# Substitutions in a nanobody against ribonuclease VapC

The target was ribonuclease VapC from Alphaproteobacteria.

Target sequence: MTISTLVDTNVLIDILGPAEMDARRWSLAALKQTLADGPIVFSAIVWAELSKPSLGEDALARALAWLRPLCEDLPFSAAYPAGSAHNLYRMRGGRRERTLPDFLIGAHALVAGHRLLTRDPARYRSYFPGLNILSPETYPLGDD

Starting nanobody, numbered sequentially along the chain: EVQLVESGGGLVQAGGSLRLSCVASGIDISANFIAWYRQPPGNERDWVATILDGFTMYADSVKGRFTVSRDNAKNTLYLQMNSLEPEDTATYYCWDLLHDIWGQGTLVTVSS

This is the structural model for those sequences.
């Protein structure tokens, strides 16, 4: 049985940054597990968020090639659920700074039937209760 | 200056072994994302292996035959290649993400 996993931006940023981060250790272990479980998926939204002026697209692709990612466009059917979740978030007093991209990522994973891998599950859990989430809450590295 | 230098390539019979080295200067190999790539004659560069913080990953075509390791004291990345096959013939490069630099490469030729 294989499980496809869509990877959130924060997990990939942990891989691409400096070596000293405790978050990197978790993200590497989780990525290794998700690669063993089935295909890795990148949403177009995640790819856009990884761009930066100092890193060319080819270098980004090389850094992540070991994940053998399947790159997916955002399904049109994810758009309205993302918008609905975003409206609810704002009605509950949510701030604009961490806005629609997260909801598009969550909606993409939900409608396409992917598990979501993220270090920050709270917003996804609150606004996409049917979403299967892999996070430090559900995949702790152990007691040491 | 940041520099990567590969060595250890050569001609080897199918079934043989080689150990490649990538010596880094100007960067701390223990702290950075560094990977092995290879370019078969007339083809694009293909990913071979990655090591980051003790985590290792391998392309399916080399899994079980190749082992990546590093010696932090010598600032050197190694690729141990066992059970070599003619399709492993390529120029092997190491690559550093942070600076987006490649070494000059070392040629491995596997004869049948």
């Amino acid at each position: 049985m294989t499980i496809s996993t869509l990877v959130d931006t924060n997990v990939l940023i942990d891989i691409l940054g400096p070596a000293e981060m405790d978050a990197r250790r978790w993200s590497l272990a989780a990525l290794k597990q998700t690669l063993a479980d089935g295909p890795i998926v990148f949403s177009a939204i995640v790819w856009a968020e990884l761009s930066k002026p100092s890193l060319g697209e080819d270098a980004l692709a090389r850094a992540l090639a070991w994940l053998r990612p399947l790159c997916e466009d955002l399904p049109f059917s994810a758009a309205y659920p993302a918008g609905s979740a975003h409206n609810l978030y704002r009605m509950r007093g949510g701030r604009r700074e961490r806005t629609l991209p997260d909801f598009l990522i969550g909606a993409h994973a939900l409608v396409a039937g992917h598990r979501l891998l993220t270090r920050d599950p709270a917003r996804y859990r609150s606004y996409f209760p049917g979403l299967n989430i892999l996070s430090p809450e559900t995949y702790p590295l152990g007691d040491d | 200056e940041v520099q990567l230098v590969e060595s250890g390539g050569g001609l080897v019979q199918a079934g043989g072994s080689l150990r490649l080295s990538c010596v880094a200067s100007g960067i701390d190999i223990s702290a950075n994302f560094i990977a092995w790539y290879r370019q078969p004659p007339g083809n694009e560069r293909d990913w071979v292996a990655t090591i980051l913080d003790g985590f290792t990953m391998y392309a399916d075509s080399v899994k079980g035959r190749f082992t990546v390791s590093r010696d932090n004291a010598k600032n050197t990345l190694y690729l141990q290649m066992n059970s070599l096959e003619p399709e492993d013939t390529a120029t092997y490069y190491c690559w550093d993400l942070l600076h987006d630099i490649w070494g000059q490469g070392t040629l491995v030729t596997v004869s049948s």

All structures and binding effects described here came from computation rather than measurement.

Round 1. The substitution Ala31Gly, in the binder's CDR1, left predicted affinity about the same. Alanine had only grazed the target's Arg24, and glycine did likewise, so the lost methyl group had apparently contributed little. The starting design remained the reference, the best design so far, on which each new variant was built.

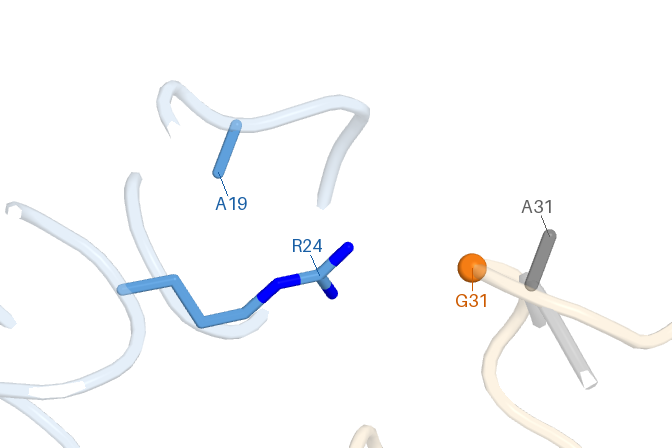
Ala31Gly near the target's Ala19 and Arg24, with the old side chain in gray, the new one in orange and target residues in blue. In every panel, a dashed line is a polar contact in that particular model; a bond that most other predictions lack is treated as absent in the text.

Round 2. With Phe33Leu, also in CDR1, predicted affinity rose sharply. Phenylalanine had packed against the target's Ile15, Ala63 and Trp66, whereas leucine touched only Ala63, so the contacts alone did not explain the gain. A smaller, more flexible hydrophobic side chain may have fitted more easily against these helices than a rigid ring. This variant became the reference.

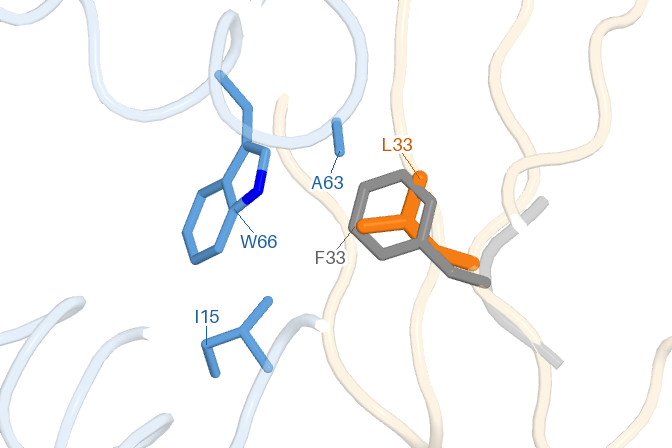
Phe33Leu with the target's Ile15, Ala63 and Trp66.

Round 3. Thr56Arg, in CDR2, was predicted to be tolerated, with no clear gain or loss. Neither threonine nor arginine made lasting contact with the target, which probably explained why added length and positive charge mattered so little. The reference was unchanged.

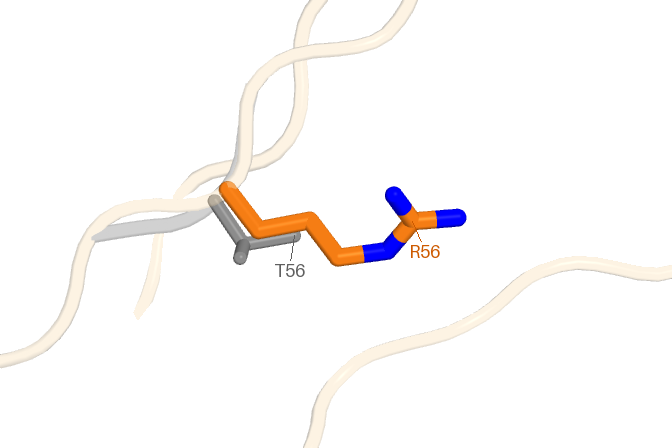
Thr56Arg, with no target residue near enough to be drawn.

Round 4. Leu33Phe, Asp53Asn and Trp95Tyr together ranked far worse, and the variant had no reliable modelled pose. In the reference, Leu33 lay against the target's Ala63, Asp53 in CDR2 formed a salt bridge with Arg24, and Trp95 in CDR3 covered Ala59, Arg62 and Ala63. The substitutions undid the favorable change of round 2, removed a negative charge and shrank an aromatic surface. Any of these could have contributed, and none was kept.

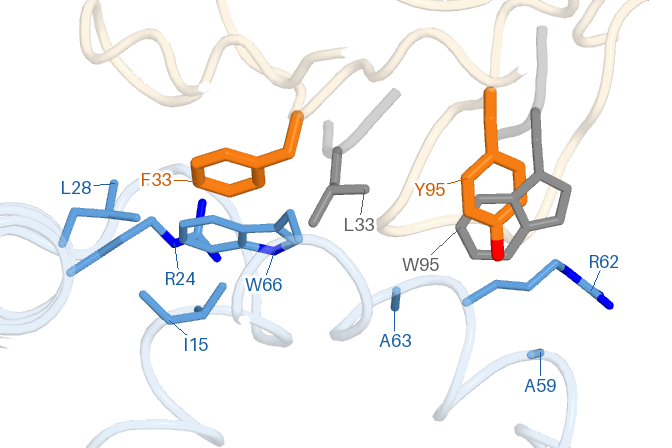
Leu33Phe and Trp95Tyr with the target's Ile15, Arg24, Leu28, Ala59, Arg62, Ala63 and Trp66.

Round 5. The CDR2 pair Gly54Asp and Met57Glu came out ahead in the prediction. Position 54 had no stable contact before or after. Glu57 lay against the target's Trp66, as methionine had, and added a salt bridge with Arg68. Glutamate can pack through its methylene groups while offering a charged tip, which plausibly suited this spot, although its effect was not separated from that of Asp54. Both entered the reference.

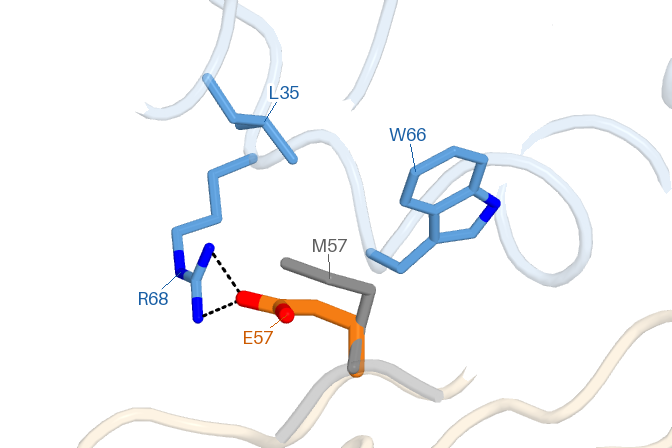
Met57Glu with the target's Leu35, Trp66 and Arg68.

Round 6. The combined predicted effect of Ala31Gly, Phe55Leu and Leu97Phe was neutral. The Gly31 backbone formed a hydrogen bond with the target's Arg24, and leucine at CDR2 position 55 preserved the packing on Leu28, Lys32 and Trp66. In CDR3, Phe97 retained contact with Leu16 and Ala63 and also reached the target's own Leu55. Elsewhere, the binder's Asp53 gained contact with Leu28, but its Tyr37 lost a hydrogen bond to the Arg62 backbone and its Leu52 left Ile15. Gains and losses may have cancelled, and the reference stood.

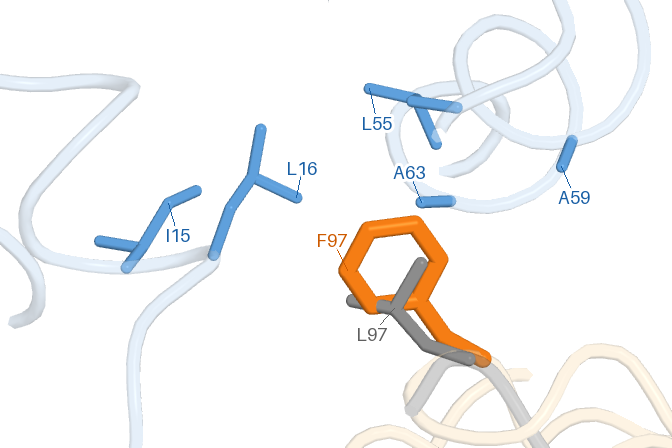
Leu97Phe with the target's Ile15, Leu16, Leu55, Ala59 and Ala63.

Round 7. Ile34Met, Phe55Leu and Thr56Arg were jointly predicted to be advantageous. Position 34 in CDR1 and position 56 stayed clear of the target, while the binder's Leu55 met the same Leu28, Lys32 and Trp66 as phenylalanine had. These unchanged contacts offered no explanation. Since Thr56Arg alone had been neutral, a better fit at 55 or an internal adjustment around 34 seemed more likely, but neither was isolated. All three were carried forward.

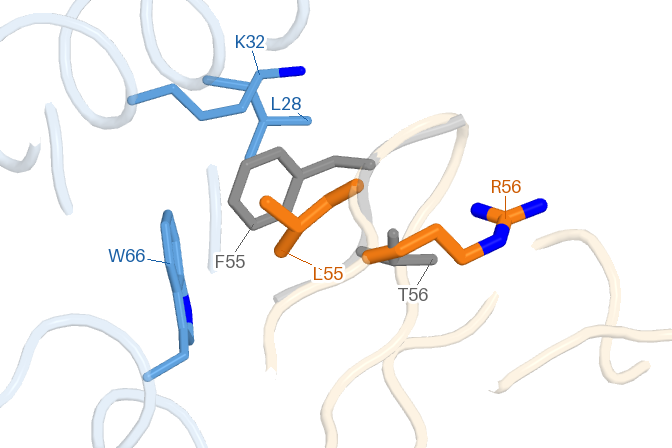
Phe55Leu and Thr56Arg with the target's Leu28, Lys32 and Trp66.

Round 8. With Asp53Gln and Glu57Val, predicted affinity fell steeply. The salt bridge from position 53 to the target's Arg24 gave way to glancing contacts with Arg24 and Leu28. Valine still packed on Trp66, as Glu57 had in this reference, where its bridge to Arg68 was no longer evident. The binder's Trp47 also lost contact with Ala65, and its Leu52 with Arg24. Neutral glutamine cannot replace an ion pair, which was a plausible cause, though valine may have shared the cost. The reference was retained.

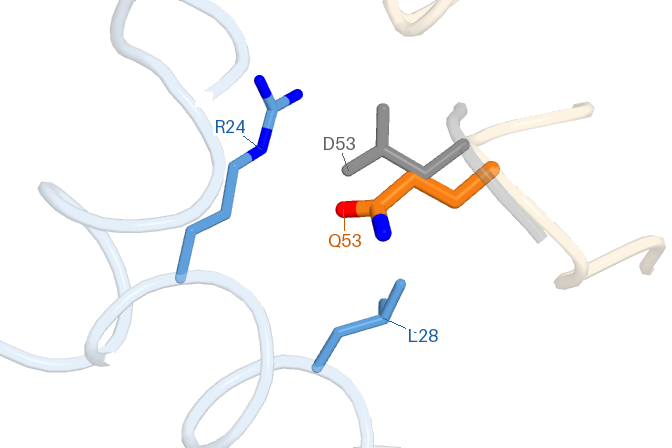
Asp53Gln with the target's Arg24 and Leu28.

Round 9. The variant carrying Leu52Phe, Asp53Ser and Leu97Pro came out far behind in the prediction. Phe52 in CDR2 kept leucine's contacts with the target's Ile15, Arg24 and Leu28, but Ser53 lost the Arg24 salt bridge and merely brushed Leu28. Pro97 held Ala63 and gave up Leu16, and the nearby binder residue Asp100 lost its salt bridge with Arg62, perhaps because proline constrained CDR3. New contacts from the binder's Leu33 to Trp66, and from its Trp47 and Glu57 to Arg68, evidently did not compensate. The variant was dropped.

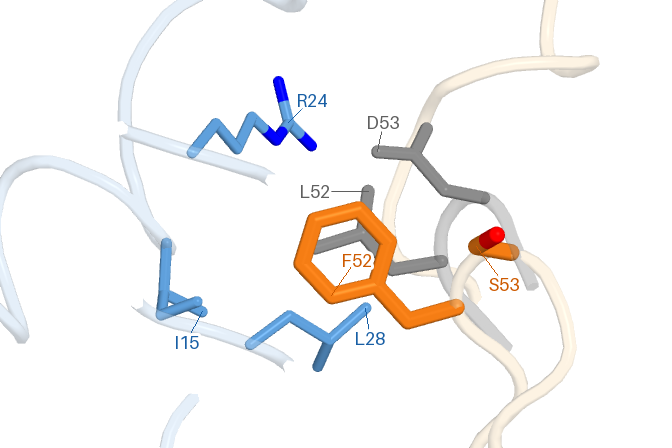
Leu52Phe and Asp53Ser with the target's Ile15, Arg24 and Leu28.

Round 10. For Leu55Phe with Leu97Phe, the predicted effect was negative. The binder's Phe55 kept the target's Leu28 and Trp66 but lost Lys32. Phe97 added the target's Leu55 and Ala59 to its existing partners, Leu16 and Ala63, and the binder's Asp100 also reached Ala59. Broader contact therefore brought no predicted benefit. Read with rounds 6 and 7, this suggested that leucine fitted at least as well as phenylalanine at both positions. Both leucines stayed.

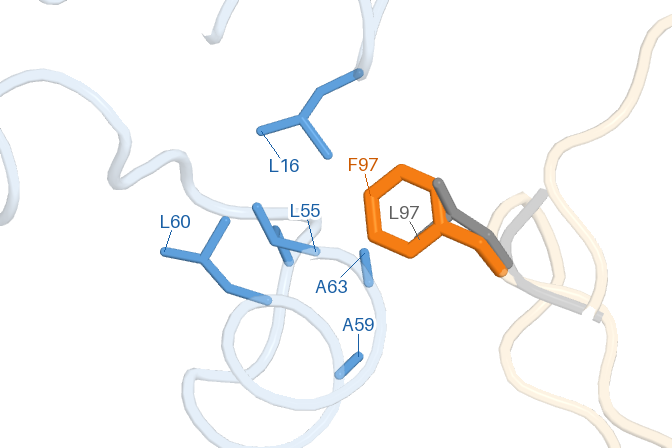
Leu97Phe with the target's Leu16, Leu55, Ala59, Leu60 and Ala63.

Round 11. Asp28Ile, Ala31Gly and His99Tyr together ranked level with the reference. Binder positions 28 in CDR1 and 99 in CDR3 had no persistent target contact in either form, and position 31 still only skimmed Arg24. The binder's Leu52 lost its packing on Arg24 and Leu28 without an evident penalty. The substituted sites appeared peripheral, and the changes were not adopted.

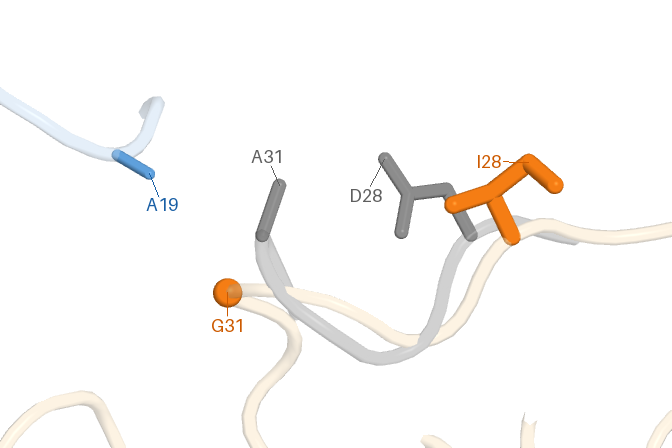
Ala31Gly and Asp28Ile with the target's Ala19.

Round 12. Asp53Ser, Leu55Lys and Leu97Gly were predicted to be severely damaging in combination, and no dependable pose emerged. In the reference, Asp53 paired with the target's Arg24, the binder's Leu55 rested on Leu28, Lys32 and Trp66, and Leu97 on Leu16 and Ala63. Serine removed the charge, lysine would have put a positive group near Lys32, and glycine left no side chain for packing. Their shares could not be separated, and the reference was kept.

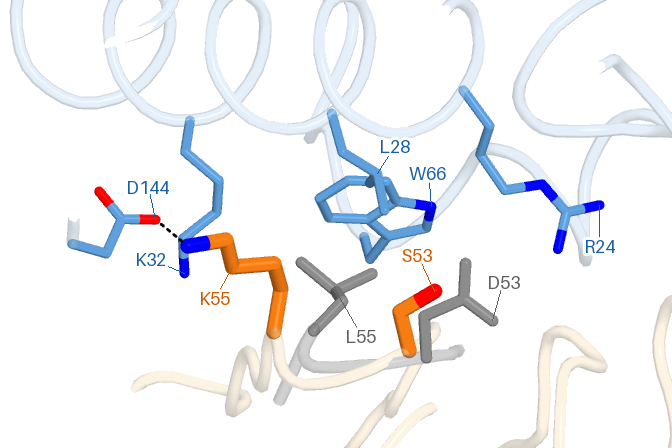
Leu55Lys and Asp53Ser with the target's Arg24, Leu28, Lys32, Trp66 and Asp144.

Round 13. Leu52Ser, Asp53Ile and Tyr58Phe, all in CDR2, ranked much worse. Ser52 traded packing on the target's Ile15, Arg24 and Leu28 for a hydrogen bond to Arg24, while Ile53 lost the salt bridge and made only marginal contact with Ala19. Phe58 preserved the backbone hydrogen bond to Arg68, which needed no side-chain hydroxyl, but the binder's Tyr37 lost its bond to the Arg62 backbone. One new hydrogen bond was probably poor compensation for an ion pair and a hydrophobic contact patch. Nothing was carried forward.

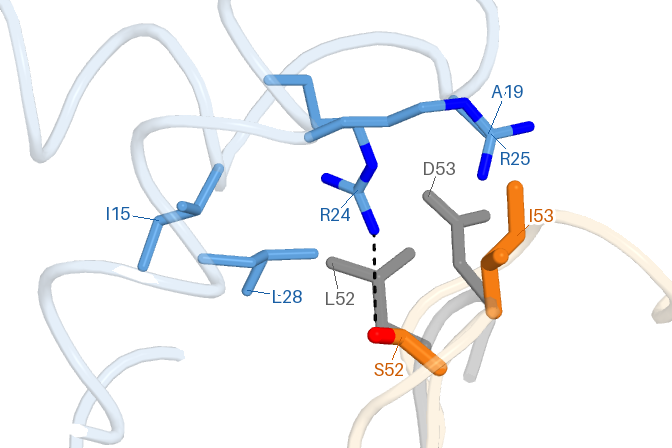
Leu52Ser and Asp53Ile with the target's Ile15, Ala19, Arg24, Arg25 and Leu28.

Round 14. Ala31Gly, applied alone to the current reference, again made no appreciable difference to predicted affinity. The glycine backbone formed a hydrogen bond with the target's Arg24, which alanine had only grazed. Such a bond at the rim may have done little more than replace one with water. Alanine remained.

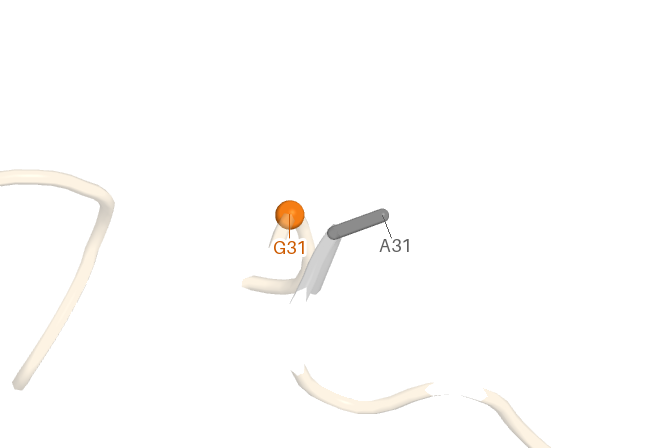
Ala31Gly, with no target residue within drawing range.

Round 15. For Thr50Ser, Asp53Ala and Ala59Lys, all in CDR2, the predicted effect was strongly negative, and the variant could not be placed on the target with confidence. Thr50 had packed on the target's Trp66, Asp53 had paired with Arg24, and the binder's Ala59 had lightly touched Arg68. The substitutions removed a methyl group and a carboxylate and introduced a positive charge near an arginine, each a possible liability. The reference was unchanged.

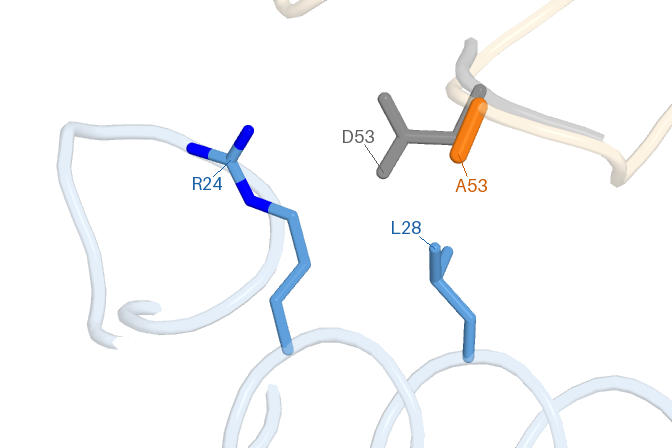
Asp53Ala with the target's Arg24 and Leu28.

The best design overall was that of round 7, which carried Phe33Leu, Ile34Met, Gly54Asp, Phe55Leu, Thr56Arg and Met57Glu. It ranked far better than the start and had a confidently predicted interface.

Final sequence: EVQLVESGGGLVQAGGSLRLSCVASGIDISANLMAWYRQPPGNERDWVATILDDLREYADSVKGRFTVSRDNAKNTLYLQMNSLEPEDTATYYCWDLLHDIWGQGTLVTVSS

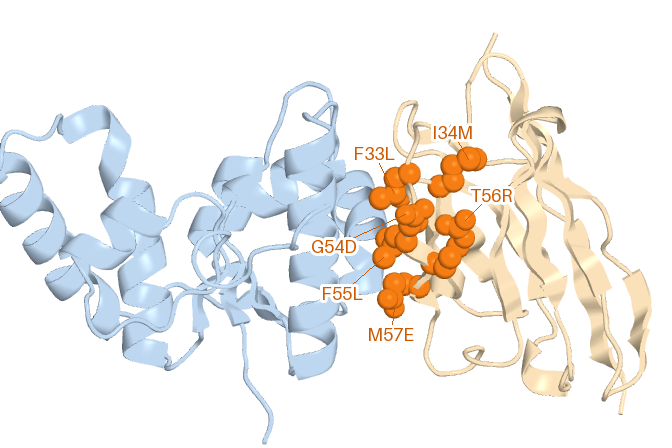
The final complex, with the target in pale blue, the binder in pale orange and side chains that differ from the start as orange spheres.

The predictions favored a binder that covered the target's hydrophobic helical surface and met its arginines with acidic side chains. Binder Asp53 paired with Arg24, Asp60 with Arg68 and Asp100 with Arg62. Every variant lacking Asp53 ranked far worse, although each carried other substitutions too. Glu57 arrived with a predicted gain, but in the final model it packed on Trp66 without a salt bridge.

For packing, the predictions favored moderately sized aliphatic side chains: binder Leu33 on Ala63, Leu52 on Ile15, Arg24 and Leu28, Leu55 on Leu28, Lys32 and Trp66, and Leu97 on Leu16 and Ala63. Only the advantage of Leu33 was shown in isolation. The binder's Trp47 and Thr50 lay against Trp66, its Tyr37, Trp95 and Trp102 met Arg62, and its Tyr58 backbone bonded to Arg68, though none of these was varied alone. Binder positions 31 and 56 tolerated the changes tried.

The predictions argued against phenylalanine at binder position 33 and against losing the negative charge at 53. Less directly, they disfavored serine at 52, lysine at 55 or 59, and glycine or proline at 97, and they gave no reason to choose a larger ring merely because it touched more of the target.